User: Which surface of the target does this antibody Fv cover? The target is the PRC barrel domain of the ribosome maturation factor RimM from Clavibacter sepedonicus.

Target sequence: PDAWYDHQLVGLKVLRDGVEVGTVSLVDHFPAQDLLHVDTPSGTVLVPFVQAIVPSVDVEAGTLVITPPLGL

Starting design: VH: QVQLVQSGAEVRKPGASVTVSCKTSGYTLTDFPLVWVRQAPGQGLEWMGVINTYSGRTYFAQKFKGRVTLTRDTSTSTVFMELSSLRSDDTAIYYCARDAYDFVGDIATTTMDFWGQGTLVTVSS VL: DIVMTQSPLSLPVTPGEAASISCRSSQSLVYSNGNSYLDWYLQKPGQSPQLLIYLASRRFTGVPHRFSGSGSGTEFTLKISRVEAEDVGVYYCMQHLSTLTFGQGTKVEIK

This is the structural model for those sequences.
């Protein structure tokens, strides 16, 4: 399967629009959902680990890309 | 437009297995987790489990651990729920539902915004 | 393991009047972000459930504003300000803080 282990995700640099915005500090397995904890200069942001929000993960490059959702 | 279309009704004997499929359209399967909920005749709703369609990770209600398998096929935008060792009290309508989320700097939820039409599984001897 | 208890279980209403449904959880539904992880669903006769309210008070897109949710922690209320014939069905609250559990349902009928 295409699953990532937590240790592969923790420490990745988080990019938004090509700009580094933070680092993954923890993968929280909230009941029935995976959340990435992204440490930013203004605090920790919780990011749903789904393709719409995290379109790419590059463990070799040490990076992970996020895009904001449109919301509900 | 978002649609979740489930496979047709099934009849099984106790001890057998059943697989219900949930084919999605109108969005990318891996963008939203899928939740499975069932409803026995005349009864309320009961959560069975969820699959993160991007990571492949699954979570199950305690009651169903060991009997439920959730898989996805991204090439056909389809999720499969297999329930094994069927009993008569597994007779129910089985629903798949899309897990919506709200990214406002707060947190994702397990909030089911679109539901399949339901699949009746009847287990009788 | 969080038990969700709804009241009443049956609610006959006259069209045009208000209706109120209560939902109580055995544990607080508040997460560290301050939100209460409680949603409301309506299942109309012969249909799949549909989302009405999420995170206690947020109205889902397209849901008429006669529906409103309130409450926090362990006690929650769904109100319908003026019930219409199309509002009949079974209303379920659901927590999603720790696994997912539904209330027993409240059947709303026109009397």
């Amino acid at each position: 399967p295409d699953a990532w282990y937590d240790h592969q995700l923790v420490g990745l640099k988080v990019l938004r629009d090509g700009v580094e915005v933070g680092t993954v500090s923890l993968v929280d397995h909230f009941p029935a959902q995976d959340l990435l904890h992204v440490d930013t200069p203004s605090g920790t942001v919780l990011v749903p680990f789904v393709q719409a929000i995290v379109p790419s993960v590059d463990v070799e490059a040490g990076t992970l890309v996020i895009t904001p959702p449109l919301g509900l | 437009q978002v649609q979740l279309v489930q496979s047709g009704a099934e009849v099984r004997k106790p001890g057998a297995s059943v697989t219900v499929s949930c084919k999605t359209s109108g969005y990318t399967l891996t963008d939203f987790p899928l939740v499975w909920v069932r409803q026995a005749p005349g009864q309320g709703l009961e959560w069975m489990g969820v699959i993160n369609t991007y990571s492949g990770r699954t979570y199950f209600a305690q009651k169903f651990k060991g009997r439920v398998t959730l898989t996805r096929d991204t090439s056909t935008s389809t999720v499969f729920m297999e329930l094994s060792s069927l009993r008569s009290d597994d007779t129910a309508i089985y629903y798949c539902a899309r897990d919506a989320y709200d990214f406002v700097g707060d947190i994702a939820t397990t909030t089911m915004d679109f539901w399949g039409q339901g699949t009746l599984v009847t287990v009788s001897s | 393991d969080i038990v969700m208890t709804q009241s009443p279980l049956s609610l006959p209403v006259t069209p045009g009047e208000a209706a109120s449904i209560s939902c109580r959880s055995s544990q607080s539904l508040v997460y560290s972000n301050g939100n209460s992880y409680l949603d409301w669903y309506l299942q109309k006769p012969g249909q799949s459930p549909q989302l009405l309210i999420y995170l206690a008070s947020r109205r889902f897109t397209g849901v008429p504003h006669r529906f409103s949710g309130s409450g926090s922690g362990t006690e929650f209320t769904l109100k319908i300000s003026r019930v219409e014939a199309e509002d009949v069905g079974v209303y379920y609250c659901m927590q999603h803080l720790s696994t997912l559990t539904f209330g027993q349902g409240t059947k709303v009928e026109i009397k």

Advisor: It covers two neighboring stretches, Asp28 to Asp34 and Leu46 to Val54, along with Trp4 and Pro69. Binder residues carry H: for the heavy chain or L: for the light, target residues have no prefix, and numbering is sequential along each chain. All structures and binding outcomes here are predictions, with no measured affinities behind them.

User: The first candidate changes H:Tyr54 to Phe, H:Tyr101 to His and L:Tyr37 to Phe. What do those tyrosines do?

Advisor: H:Tyr54 lies against Trp4, Phe49, Val50 and Gln51 and hydrogen-bonds to the Val54 backbone. H:Tyr101 touches Val50 and Ile53, and L:Tyr37 touches Phe30. Predicted affinity is lower, with no reliable placement of the binder. Losing the H:Tyr54 hydroxyl may contribute.

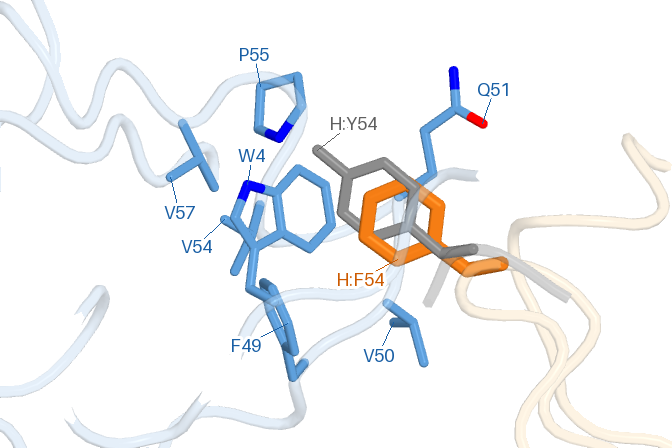
H:Tyr54 to Phe near Trp4, Phe49 and Val54, with the old side chain gray, the new one orange and target residues blue. The close-ups each come from a single predicted structure, whose polar contacts are dashed; the text goes by what most predictions agree on, which may be fewer bonds.

User: What about H:Tyr54 to Thr with H:Tyr101 to Leu, replacing the two rings around Val50?

Advisor: The calculation disfavors the pair, and the pose is uncertain. Threonine is probably too short to cover the same surface.

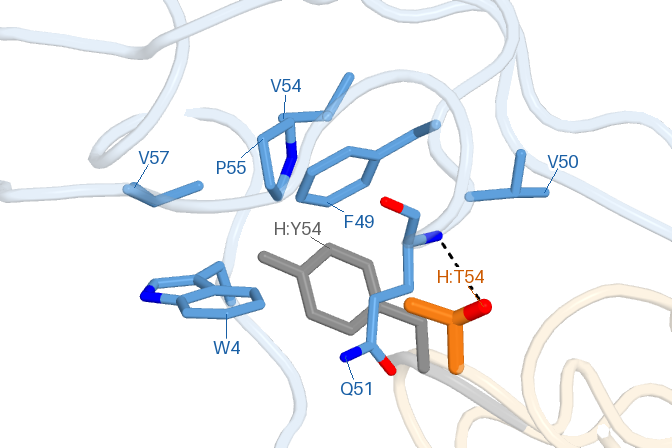
H:Tyr54 to Thr beside Trp4, Phe49 and Val50.

User: And H:Thr30 to Val, H:Tyr54 to Met and L:Tyr37 to Asn?

Advisor: Besides the tyrosine contacts already described, this involves H:Thr30, which packs against and hydrogen-bonds to Gln51. Predicted affinity is lower, again without a trustworthy pose. Removing two rings and three hydroxyls may sacrifice both packing and polar contacts.

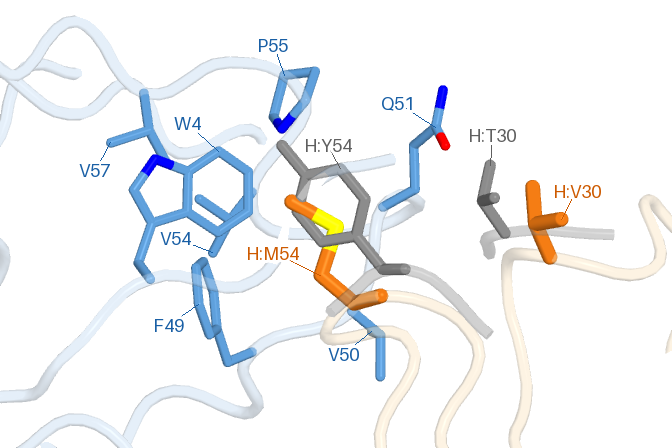
H:Tyr54 to Met and H:Thr30 to Val around Phe49, Gln51 and Val54.

User: Suppose we change H:Tyr59 to Phe, H:Tyr101 to Phe and L:Tyr31 to Trp?

Advisor: H:Tyr59 hydrogen-bonds to His29 and Asp34, and H:Tyr101 rests on Val50 and Ile53. L:Tyr31 bonds to Asp28 and touches Phe30 and Leu46. This candidate is disfavored by the calculation, so the starting sequence remains the working design. No dependable pose emerges, though the lost H:Tyr59 hydroxyl is a plausible cause.

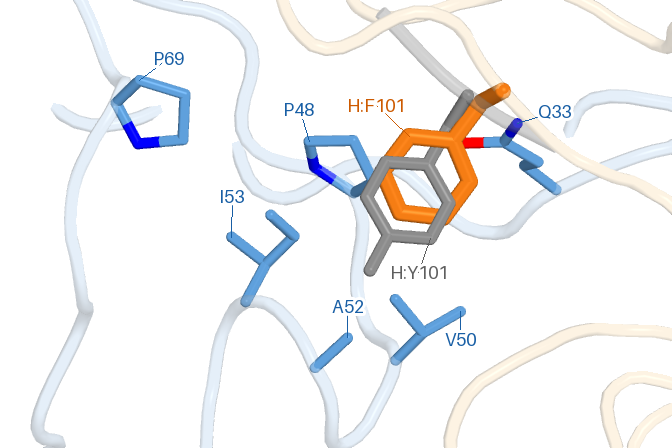
H:Tyr101 to Phe near Pro48, Val50 and Ile53.

User: How about H:Asp99 to Val, H:Ala108 to Val and L:Tyr31 to His?

Advisor: In CDR-H3, H:Asp99 grazes Ala32 and Gln33, while H:Ala108 touches Pro48. L:Tyr31 has its Asp28, Phe30 and Leu46 contacts. Predicted affinity is higher, and this becomes the working design. H:Val108 reaches Leu35 as well as Pro48, and H:Thr109 gains a backbone hydrogen bond to Gln33. The other two new residues make no stable contact. Fuller nonpolar packing may help, but no mutation is tested alone.

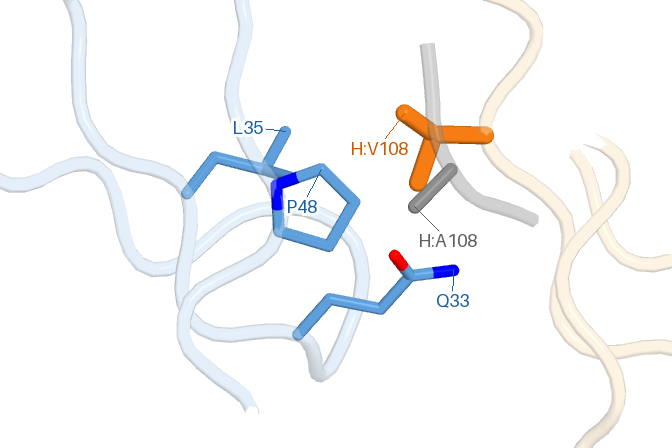
H:Ala108 to Val beside Gln33, Leu35 and Pro48.

User: What follows from H:Phe32 to Tyr and L:His96 to Gly?

Advisor: H:Phe32 touches Ala52, and L:His96 has no persistent partner on the target. The calculation favors the pair, and both are carried forward. H:Tyr32 loses steady contact and L:Gly96 only brushes Phe30 and Pro31, which explains little. The benefit may be indirect: H:Val99 now meets Ala32, H:Val108 meets Phe30 and H:Ala100 bonds to Gln33, although H:Ser55 and H:Arg57 let go of Asp34.

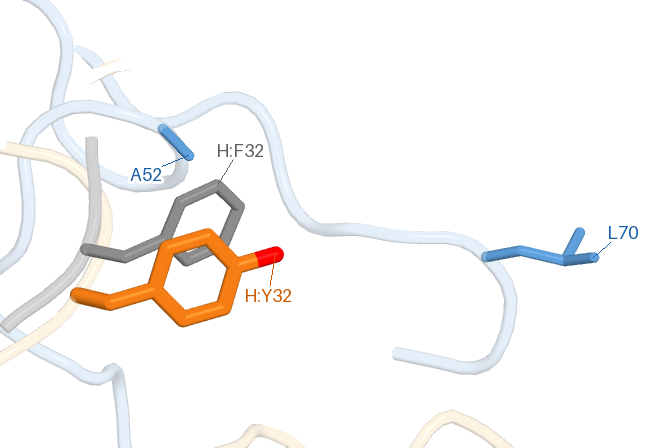
H:Phe32 to Tyr with Ala52 and Leu70.

User: Next come H:Pro33 to Asn, L:Leu29 to Val and L:Phe60 to Tyr.

Advisor: Of these, only H:Pro33 holds a target contact, against Val50. Predicted affinity is lower. H:Asn33 hydrogen-bonds to the Ala32 backbone, while the light-chain positions still lack lasting contacts. Proline's rigidity may be worth more to CDR-H1 than the new bond.

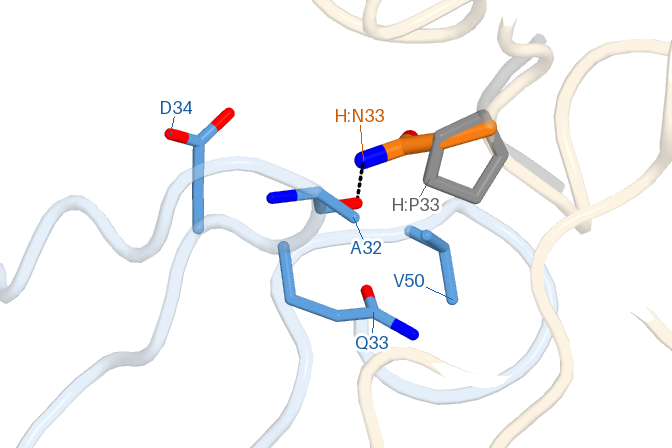
H:Pro33 to Asn near Ala32 and Val50.

User: What happens with H:Tyr54 to Leu, H:Thr110 to Ile and L:Tyr37 to Phe?

Advisor: H:Tyr54 by now both packs against and bonds to Val54. H:Thr110 touches Phe30 and Pro31, and L:Tyr37 touches Phe30. Predicted affinity is much lower. H:Leu54 keeps the other packing partners but loses Val54, H:Ile110 shifts to Ala32 and Gln33, and L:Phe37 slips off Phe30. Loosening both patches together could account for the drop.

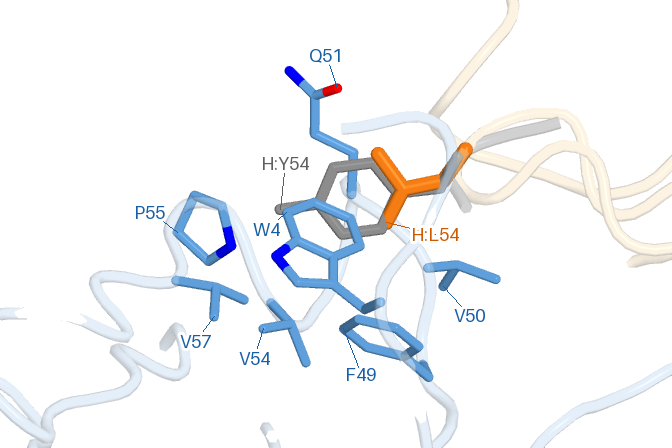
H:Tyr54 to Leu among Trp4, Phe49 and Val54.

User: And H:Tyr101 to Met, H:Asp106 to Asn and L:Leu97 to Ile?

Advisor: H:Tyr101 covers Pro48, Val50 and Ile53, H:Asp106 has no regular contact, and L:Leu97 touches Phe30. This set is favored by the calculation and joins the working design. H:Met101 packs against Gln33, Pro48 and Val50, while H:Phe103 picks up Ala52 and Ile53. H:Asn106 skims Leu46, Pro48, Pro69 and Leu72, and L:Ile97 keeps Phe30. A flexible side chain and one less charge may suit this nonpolar patch, though their effects cannot be separated.

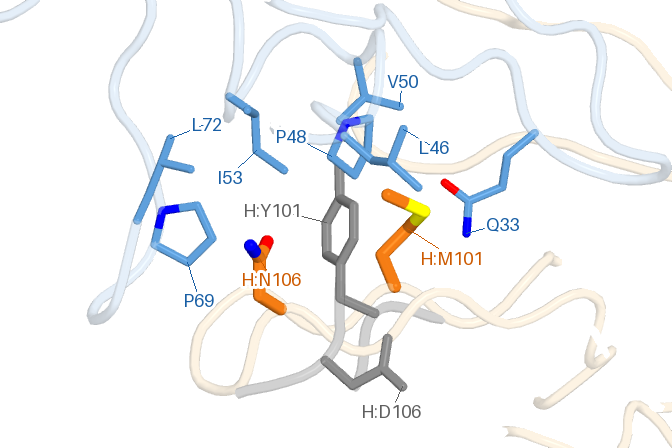
H:Tyr101 to Met and H:Asp106 to Asn around Gln33, Pro48 and Val50.

User: How do H:Ser55 to Thr and L:Leu100 to Gln fare?

Advisor: H:Ser55 makes a backbone hydrogen bond with Ala3 and touches Phe49, while L:Leu100 sits on Pro31. The calculation disfavors them. H:Thr55 keeps its contacts and adds Trp4, but L:Gln100 merely grazes Ala32, and H:Thr110 also leaves Pro31. Uncovering that proline is a likely cost.

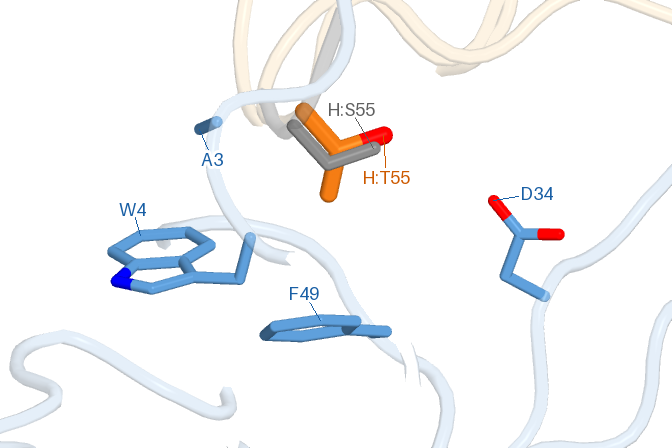
H:Ser55 to Thr near Ala3, Trp4 and Phe49.

User: What about H:Thr30 to His with H:Pro33 to Leu?

Advisor: H:Thr30 holds Gln51, and H:Pro33 now rests on Gln33. Predicted affinity is far lower. Both replacements keep those contacts, so the cause is unclear. Their bulk may disturb neighbors, since H:Val50 loses Ala32, H:Met101 loses Gln33 and H:Thr110 loses Pro31.

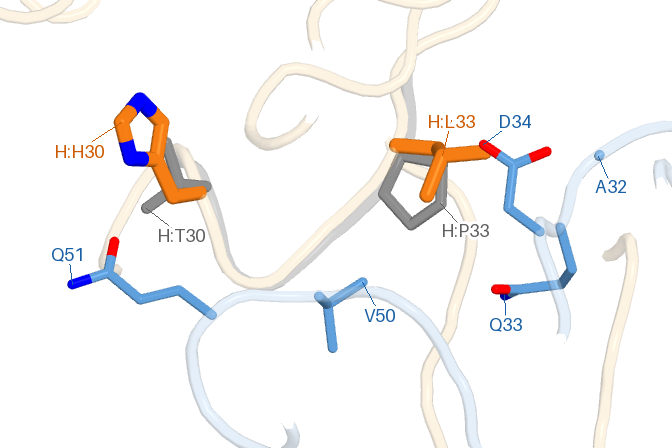
H:Thr30 to His and H:Pro33 to Leu with Gln33 and Gln51.

User: Consider H:Val50 to Leu, H:Asp102 to Leu and H:Phe103 to Ile.

Advisor: H:Val50 touches Ala32, H:Asp102 brushes Pro69, and H:Phe103 covers Ala52 and Ile53. The calculation strongly disfavors this candidate. H:Leu50 keeps Ala32, but H:Leu102 makes no steady contact and H:Ile103 only skims Pro69. The H:Thr109 bond to Gln33 also disappears, suggesting that CDR-H3 sits less well without the ring.

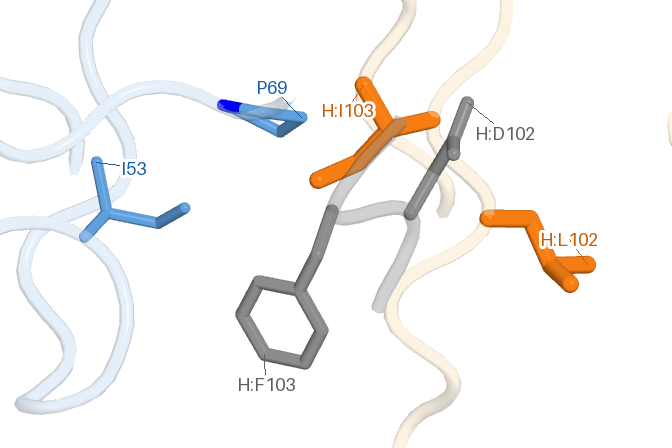
H:Phe103 to Ile and H:Asp102 to Leu near Ile53 and Pro69, with the old binder overlaid on the new pose.

User: What do H:Asp31 to Glu and H:Tyr54 to Phe do together?

Advisor: H:Asp31 hydrogen-bonds to the Ala52 backbone, and H:Tyr54 now bonds to the backbone at both Val54 and Pro55. Predicted affinity is markedly lower. Both new residues keep the packing but lose these bonds. That points to the importance of polar groups placed exactly against the target's backbone, without showing which loss costs more.

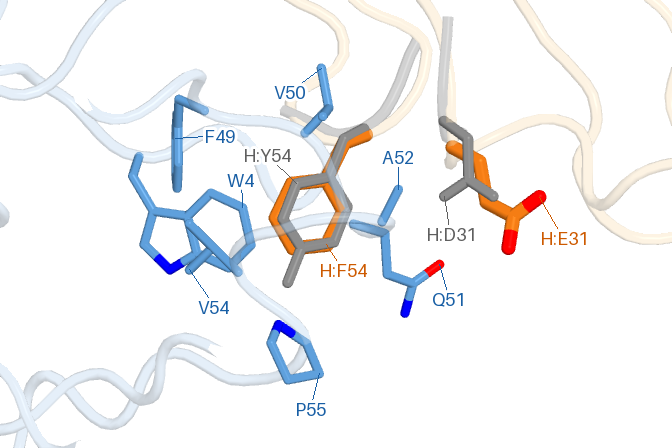
H:Tyr54 to Phe and H:Asp31 to Glu beside Ala52, Val54 and Pro55.

User: And H:Pro33 to Ser, H:Asp102 to Glu and L:Thr99 to Ser?

Advisor: H:Pro33 packs against Gln33, while H:Asp102 and L:Thr99 lightly touch Pro69 and Pro31, respectively. The trio is disfavored by the calculation. H:Ser33 only grazes Ala32, H:Glu102 has no stable contact, and L:Ser99 still brushes Pro31. Losing proline's shape may again be the cost.

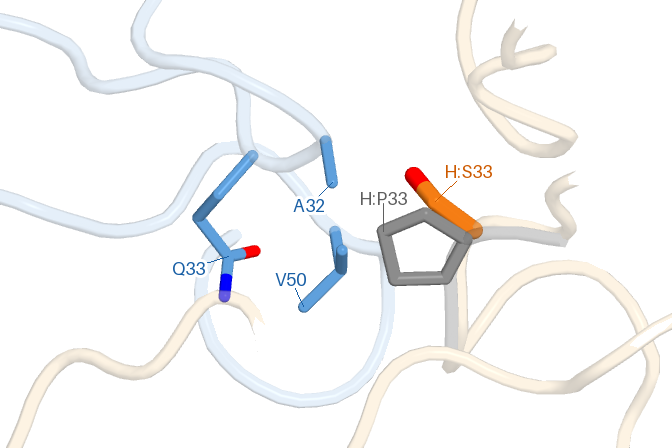
H:Pro33 to Ser near Ala32, Gln33 and Val50.

User: What about H:Tyr54 to Asn, H:Ser55 to Asn and H:Gly56 to Tyr?

Advisor: In this CDR-H2 stretch, H:Tyr54 spans Trp4 to the Val54 backbone, H:Ser55 meets Ala3 and Phe49, and H:Gly56 skims Pro1 and Asp2. Predicted affinity is much lower, and the binder cannot be placed with confidence. Losing the ring and replacing a flexible glycine may distort the loop.

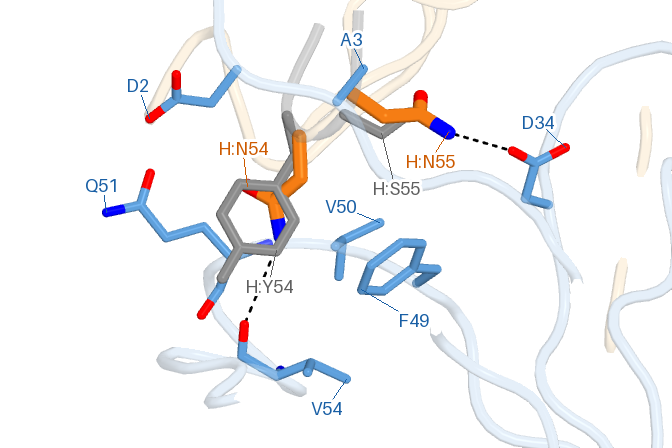
H:Tyr54 to Asn and H:Ser55 to Asn near Ala3, Phe49 and Val54.

User: Which design comes out best overall?

Advisor: The working design does, last updated with H:Met101, H:Asn106 and L:Ile97. It also carries H:Tyr32, H:Val99, H:Val108, L:His31 and L:Gly96. Its predicted affinity is far higher than at the start, and its interface is modelled confidently.

Final design: VH: QVQLVQSGAEVRKPGASVTVSCKTSGYTLTDYPLVWVRQAPGQGLEWMGVINTYSGRTYFAQKFKGRVTLTRDTSTSTVFMELSSLRSDDTAIYYCARVAMDFVGNIVTTTMDFWGQGTLVTVSS VL: DIVMTQSPLSLPVTPGEAASISCRSSQSLVHSNGNSYLDWYLQKPGQSPQLLIYLASRRFTGVPHRFSGSGSGTEFTLKISRVEAEDVGVYYCMQGISTLTFGQGTKVEIK

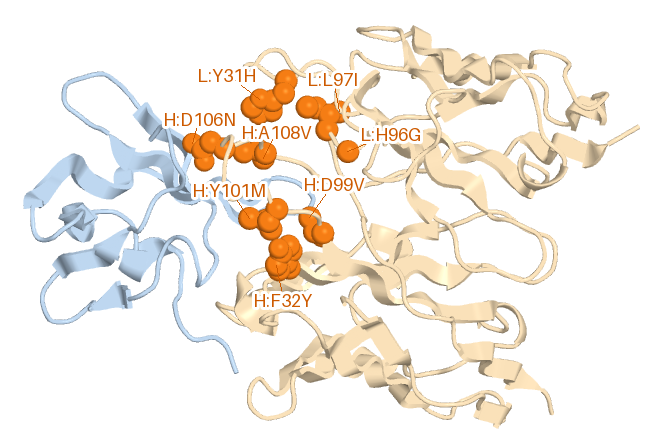
The final complex, with the target pale blue, the binder pale orange and side chains that differ from the start as orange spheres.

User: So what does this target want from a binder?

Advisor: The predictions favor nonpolar packing framed by well-placed hydrogen bonds. H:Tyr54 supplies both, with a ring against Trp4 and Phe49 and a hydroxyl suited to the backbone at Val54 and Pro55. Short polar side chains at H:Thr30, H:Asp31 and H:Asn52 hold Gln51, Ala52 and Asp34, while H:Tyr59 bonds to His29 and Asp34.

In CDR-H3, the favored pattern is compact valines at H:99 and H:108 against Ala32, Phe30 and Leu35, flexible H:Met101 over Pro48 and Val50, and aromatic H:Phe103 on Ala52 and Ile53. H:Thr110, L:His31, L:Tyr37, L:Ile97 and L:Leu100 together enclose Phe30 and Pro31.

The calculation argues against replacing H:Tyr54 or H:Pro33, removing the H:Phe103 ring, or putting a polar side chain at L:100. Every candidate combines mutations, so these preferences for individual positions remain inferences.